Designing a minibinder against a Bacillus DUF1643 protein

An exposed strand edge offers backbone hydrogen bonds that water already satisfies. A binder must replace that water while accommodating the greasy and charged side chains nearby. This is the problem posed by our target, a DUF1643 domain-containing protein from Bacillus. All structures and binding effects here are computed rather than measured.

The target sequence is MIRDAIIEGNHRYSLTRVWDITNENRALFIMLNPSTADEQQDDMTTKRCINFAKRWKCGSLEICNLFSYRTTYPKDLRKLPYPDIIGEKNRYYLEKAFKEATIVVVAWGKQGKLHKQSTHIHPLLKQWSHEHKKTIYCLGFLRNKEPRHPLYAPTETEIIDFFTNPPFDGGKLPCKIGKQ

The 63-residue starting binder is VRRLSIDPDSDDYFERLMEGILKLIRSGRLSPDRAEFYRRVVREYGKFVKDPELRRELKELLK

Structure prediction before any mutation:
């Protein structure tokens, strides 16, 4: 497996995993913030995302975040100044990853409300969805309307449209001729 | 800065990977960003290829 990470100081802008170079399909997960995973090791969240991406017939995974600041304690993001928790390159790497992805999944969990960040990114994601002609998916919604985190999604969870609720079609992905 | 790591699963993993990457880059079908990514893999790990002919082709790819 090829492992890559873009890390500058306390920020991780991107995490990439490639297990099949002949499969051009890539899943992008947009998460809350980076934790312990880097170019040498996977955390439990990363392992879960890889398993979902393999089910969706992808050959690679990329993880980007609402906040680029590395911490294992997402509530600590509340204490730090906003300029310190979103690195200046975060938007650049997020859009770049969005363009490269075959399937885009938002999954930052209930803490996406910190600093109203999920509200701030919402119109940008909608704009990119239209500009790049890509549906944005999620693993379901929490009570506070934030998208579910991958660790709390059942193994059989179907992706749903984040802005509307149609089934995933995939286009380039292997799929059965379906109903839904 | 980008940080790359490769986890081999067999003795011939690097040879198989580098041959696959060489074919992908030469196909001309990769996006510019993916082509750059795989060139970086070749730059950092191409030296671990034992086959002299493949190593020469990888060096030629990088100029």
């Amino acid at each position: 497996m090829i492992r890559d990470a873009i890390i500058e100081g306390n920020h991780r802008y991107s995490l990439t995993r490639v297990w099949d170079i002949t499969n051009e399909n890539r899943a992008l997960f947009i998460m809350l913030n980076p934790s312990t995973a880097d170019e040498q090791q996977d955390d439990m969240t990363t392992k879960r995302c890889i398993n979902f991406a393999k089910r969706w017939k992808c050959g690679s995974l990329e993880i980007c975040n609402l906040f680029s600041y590395r911490t294992t304690y997402p509530k600590d993001l509340r204490k730090l100044p906003y300029p310190d928790i979103i690195g200046e390159k975060n938007r650049y790497y997020l859009e770049k990853a969005f363009k490269e992805a075959t399937i885009v999944v938002v999954a930052w969990g209930k803490q996406g409300k910190l600093h109203k960040q999920s509200t701030h990114i919402h119109p940008l994601l909608k704009q990119w969805s239209h500009e790049h002609k890509k549906t944005i998916y999620c693993l379901g919604f929490l009570r506070n309307k934030e998208p579910r985190h991958p660790l709390y999604a059942p193994t059989e969870t179907e992706i749903i449209d984040f802005f509307t609720n149609p089934p995933f079609d995939g286009g380039k992905l292997p799929c059965k001729i379906g109903k839904q | 800065v980008r940080r790359l790591s490769i986890d081999p699963d067999s003795d011939d993993y690097f040879e198989r990977l580098m041959e696959g990457i060489l074919k992908l880059i030469r196909s001309g079908r990769l996006s510019p960003d993916r082509a750059e990514f795989y060139r970086r893999v070749v730059r950092e790990y191409g030296k671990f290829v034992k086959d002299p002919e493949l190593r020469r082709e990888l060096k030629e790819l990088l100029k």

The binder's first strand pairs with the target's, from Met1 to Ile7. Two binder helices cover the target's Ile2, Val18 and Ile21 and reach toward its Lys96 and Glu100. Each mutant is built from, and compared with, the best design so far, called the working design.

In a word, the prediction for V1Q is worse. The binder's Val1 makes a backbone hydrogen bond with the target's Ile7, while the glutamine mutant has no reliable modeled placement. Glutamine has the same backbone groups, so that contact does not explain the loss.

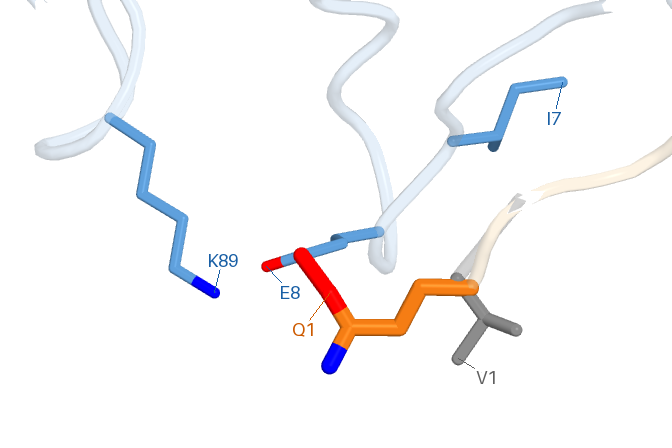
V1Q near target Ile7, Glu8 and Lys89, with the old side chain gray, the new one orange and target residues blue. The close-ups each come from a single predicted structure, whose polar contacts are dashed; a bond that most other predictions lack is treated as absent in the text.

Next is R2H, and predicted affinity falls sharply. The binder's Arg2 rests on the target's Ile6, close to the like charge of Lys96. Histidine should ease that repulsion, yet this mutant cannot be placed with confidence, and we keep arginine.

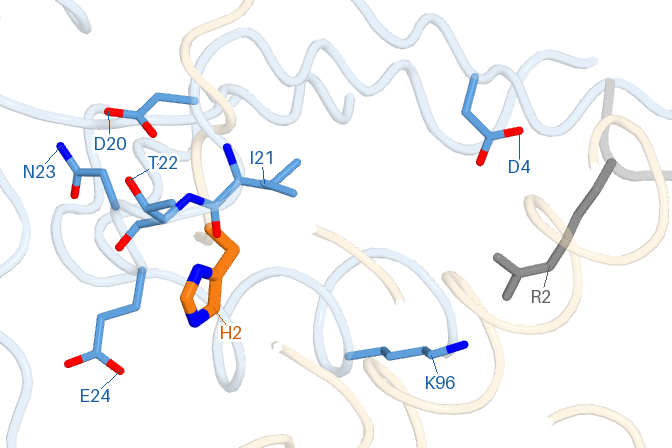
R2H laid onto the earlier pose, near target Asp4, Ile21 and Lys96.

Modeling D33T, we find that it appears to enhance binding. The binder's Asp33, in its second helix, lies against the target's Lys96 but near the negative Glu100. Threonine packs against both, and removing the repulsion probably outweighs a lost contact between binder Ile6 and target Ile2. D33T joins the working design.

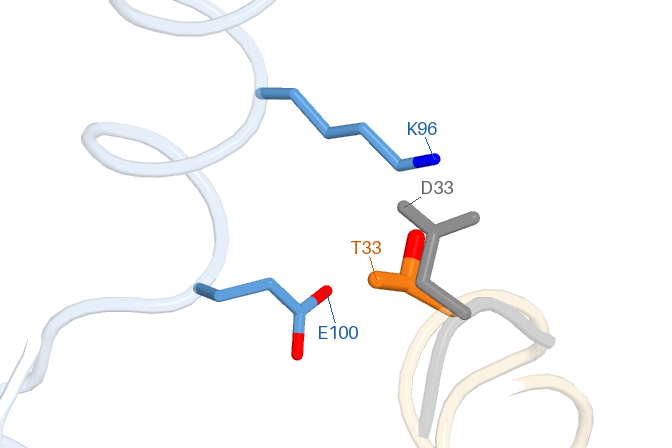
D33T with target Lys96 and Glu100.

After R34L and F37L together, the binder is predicted to hold on more loosely. Its Arg34 forms a salt bridge with the target's Glu100 and hydrogen bonds to the backbone of Glu24 and Glu100, whereas leucine only grazes Arg26. The binder's Phe37 covers target Ile2, Asp4 and Val18, and leucine retains just Asp4. Smaller contacts come and go elsewhere, and either change could be responsible.

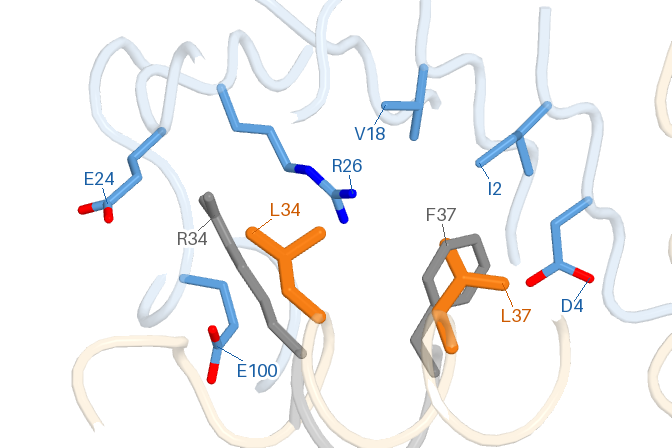
R34L and F37L with target Ile2, Asp4, Val18, Glu24, Arg26 and Glu100.

I'd call the pair L17A and F37A a heavy loser for predicted binding. The binder's Leu17, in its first helix, touches the target's Ile2 and Ile21, and Phe37 shares Ile2. No dependable complex emerges. Two alanines probably leave this hydrophobic patch poorly covered, though we cannot divide the blame.

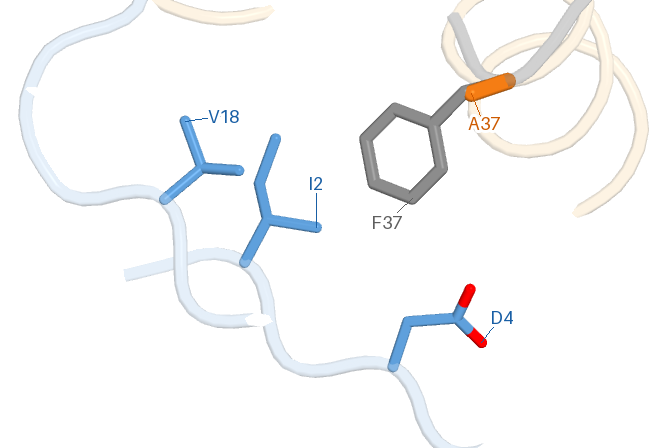
F37A laid onto the earlier pose, with target Ile2, Asp4 and Val18.

Summed up briefly, L4W with V41A is predicted to be far worse. The binder's Leu4 leans on the target's Asp4, and its Val41 just brushes Ile2. The mutant's position is uncertain. Tryptophan may crowd the strand, or alanine may loosen the helix packing.

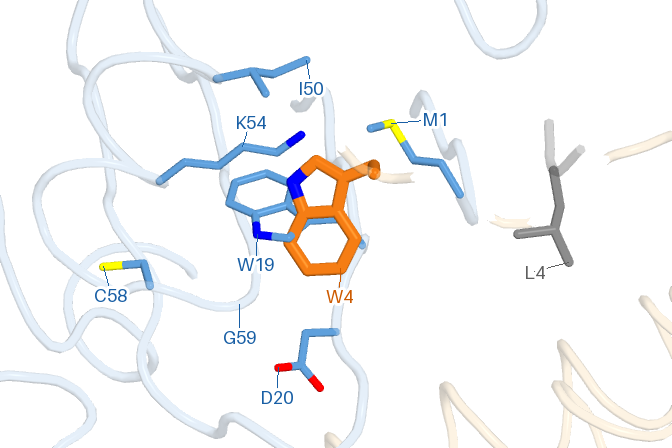
L4W laid onto the earlier pose, near target Met1, Trp19 and Asp20.

For Y13H with S31Y, computed affinity worsens greatly. The binder's Tyr13 hydrogen bonds to the backbone of target Met1, and its loop residue Ser31 to Glu100. Both changes alter the reach of a polar group, which may be why no convincing arrangement is found, but neither is tested alone.

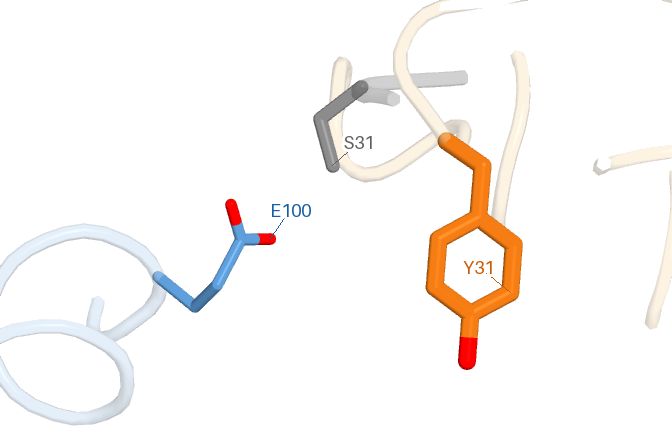
S31Y laid onto the earlier pose, with target Glu100.

The next model carries S5K, which appears to strengthen binding. In the working design, Ser5 contributes only backbone pairing with the target's Arg3. Lysine keeps this and extends along target Glu39 and Gln40, where its length and positive charge plausibly suit an acidic loop. The binder's Arg2 also gains a salt bridge to target Asp4. We carry S5K forward.

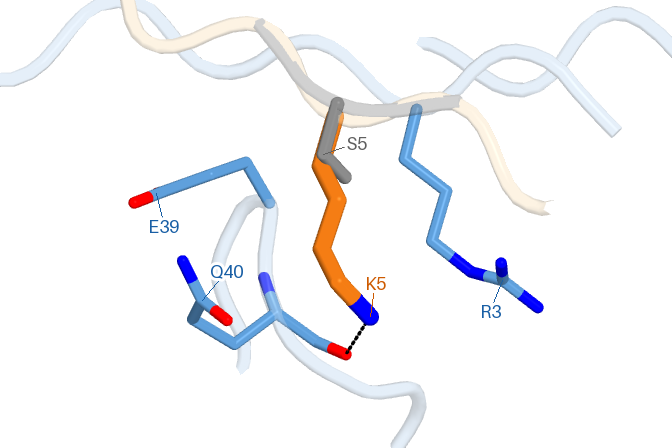
S5K with target Arg3, Glu39 and Gln40.

With R2H and I6V, the binder is expected to grip more tightly than the working design. Its His2 trades arginine's salt bridge with target Asp4 for a hydrogen bond and packing there, stays on target Ile6, and sheds the repulsion from Lys96. Val6 touches target Ile2, as isoleucine does just before this change. Recall that R2H alone fares badly in the starting design. Its effect seems to depend on context, whether Val6 or the changes already adopted, so neither new residue earns sole credit. Both are kept.

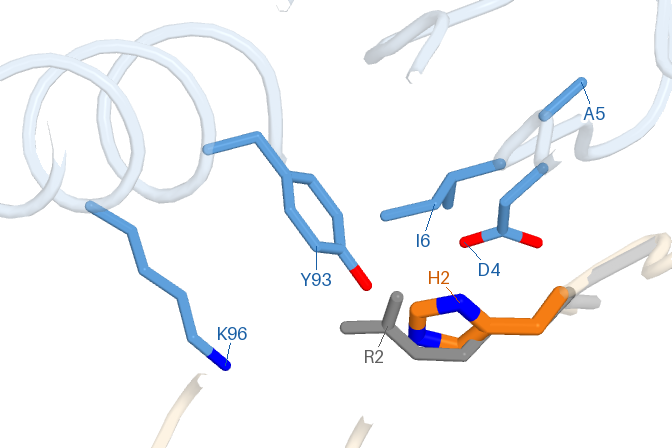
R2H with target Asp4, Ala5, Ile6 and Lys96.

I'd count V1I as a major predicted loss. The binder's Val1 now has backbone hydrogen bonds with target Ile7 and Glu8, but the isoleucine mutant finds no trustworthy position. Both replacements tried here are larger than valine, hinting at a size limit, although the contacts reveal no clash.

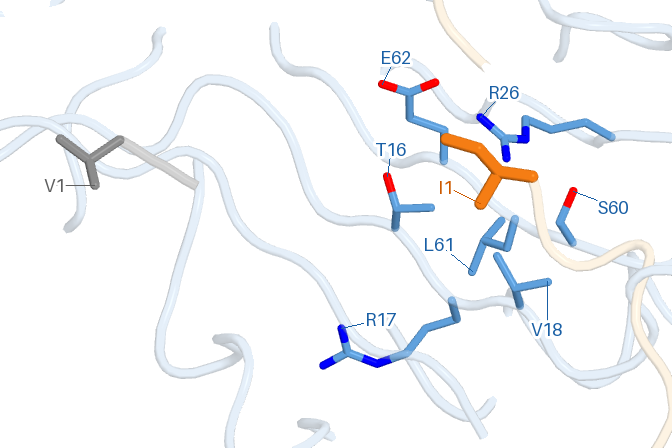
V1I laid onto the earlier pose, near target Thr16, Arg17 and Val18.

One word for D7T with Y13R, as modeled, is neutral. The binder's Thr7 preserves backbone pairing with target Met1, adds a hydrogen bond to that backbone, and replaces aspartate's salt bridge to Arg3 with a hydrogen bond. Arg13 loses tyrosine's bond to Met1 and makes no lasting contact, while binder Phe37 picks up target Thr16. Gains may offset losses, and the working design stays unchanged.

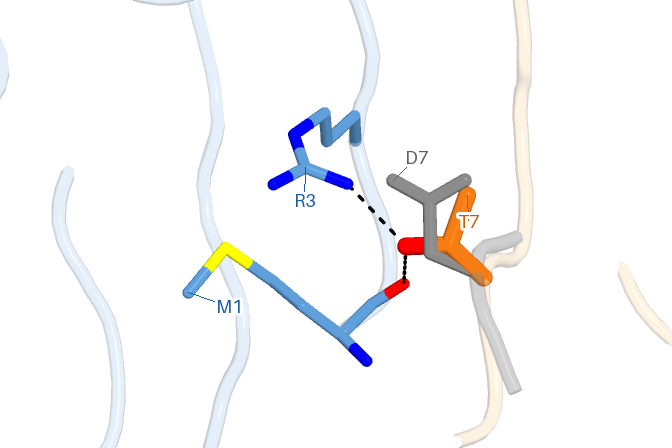
D7T with target Met1 and Arg3.

Now take R3Y, for which predicted affinity drops steeply. The binder's Arg3 pairs with the backbone of target Ala5 and lies along Ile7 and Glu39, despite the nearby positive Arg70. Tyrosine yields no credible complex. A flexible, positive chain may fit beside Glu39 better than a rigid ring.

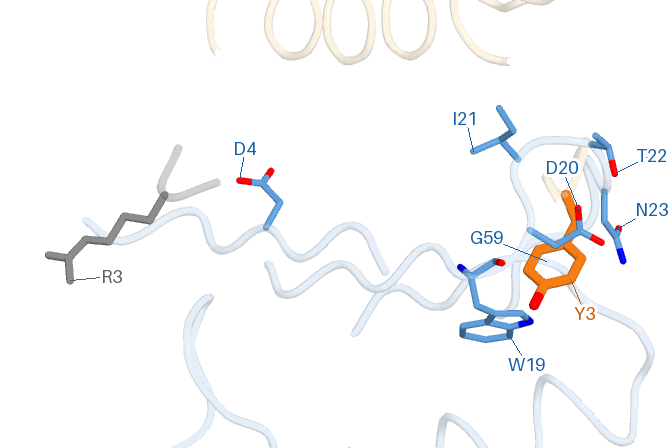
R3Y laid onto the earlier pose, near target Asp4, Trp19 and Asp20.

When R34I is modeled, it appears to impair binding severely, and the mutant cannot be positioned reliably. Isoleucine can supply neither arginine's salt bridge to target Glu100 nor its hydrogen bonds to the target backbone. Together with the earlier leucine mutant, this suggests that these polar contacts outweigh any repulsion from target Arg26.

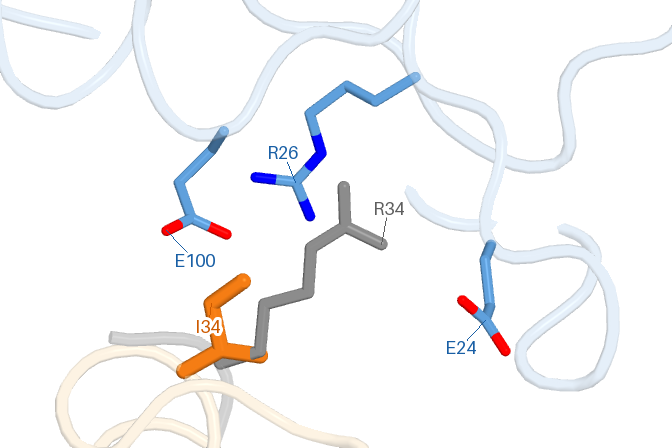
R34I laid onto the earlier pose, with target Glu24, Arg26 and Glu100.

After S31G, the predicted hold on the target is looser. Glycine lacks the hydroxyl that bonds to target Glu100 and makes no steady contact, a likely cause of the decline. Farther away, binder Tyr13 loses its bond to target Met1, while Phe37 gains contact with Thr16.

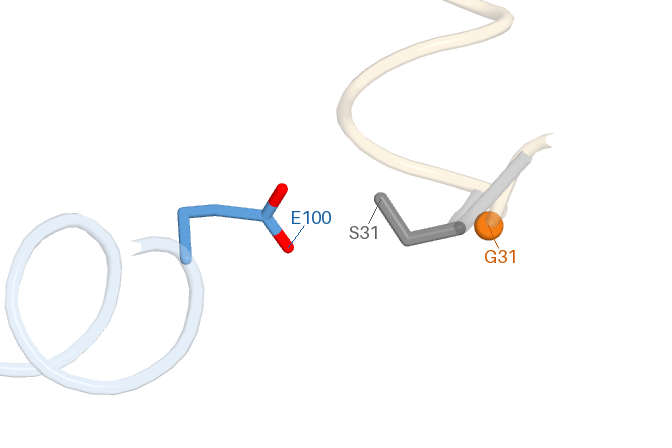
S31G with target Glu100.

I'd call H2W a big loser in the calculations. The binder's His2 hydrogen bonds to target Asp4 and fits against both it and Ile6. With tryptophan, the binder has no well-defined place on the target, perhaps because the larger ring cannot reproduce that fit.

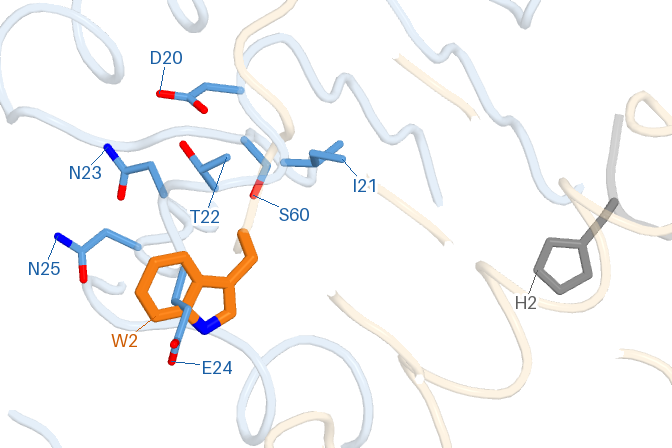
H2W laid onto the earlier pose, near target Asp20, Ile21 and Glu24.

The best design overall combines D33T, S5K, R2H and I6V. It is predicted to bind far better than the start, with a confidently modeled interface.

Its sequence is VHRLKVDPDSDDYFERLMEGILKLIRSGRLSPTRAEFYRRVVREYGKFVKDPELRRELKELLK

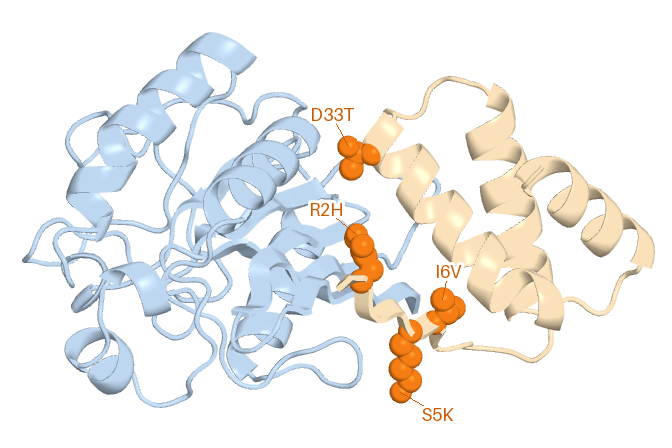
The final complex, with the target pale blue, the binder pale orange and side chains that differ from the start as orange spheres.

For this target, the predictions favor a strand paired through binder positions 1, 3, 5 and 7, with valine at 1, arginine at 3 and lysine at 5 reaching the target's Glu39 loop. Histidine at 2 is favored in the later background that includes Val6. Binder Leu17 and Phe37, supported by Leu24, Tyr38 and Val41, supply hydrophobic cover for the patch formed by target Ile2, Val18 and Ile21. Around target Glu100, the models prefer a small hydrogen-bond donor at binder position 31, uncharged threonine at 33 and arginine at 34. They argue against larger residues at 1, tryptophan at 2, tyrosine at 3, an acid at 33, aliphatic replacements at 34, and shrinking 17 and 37 together.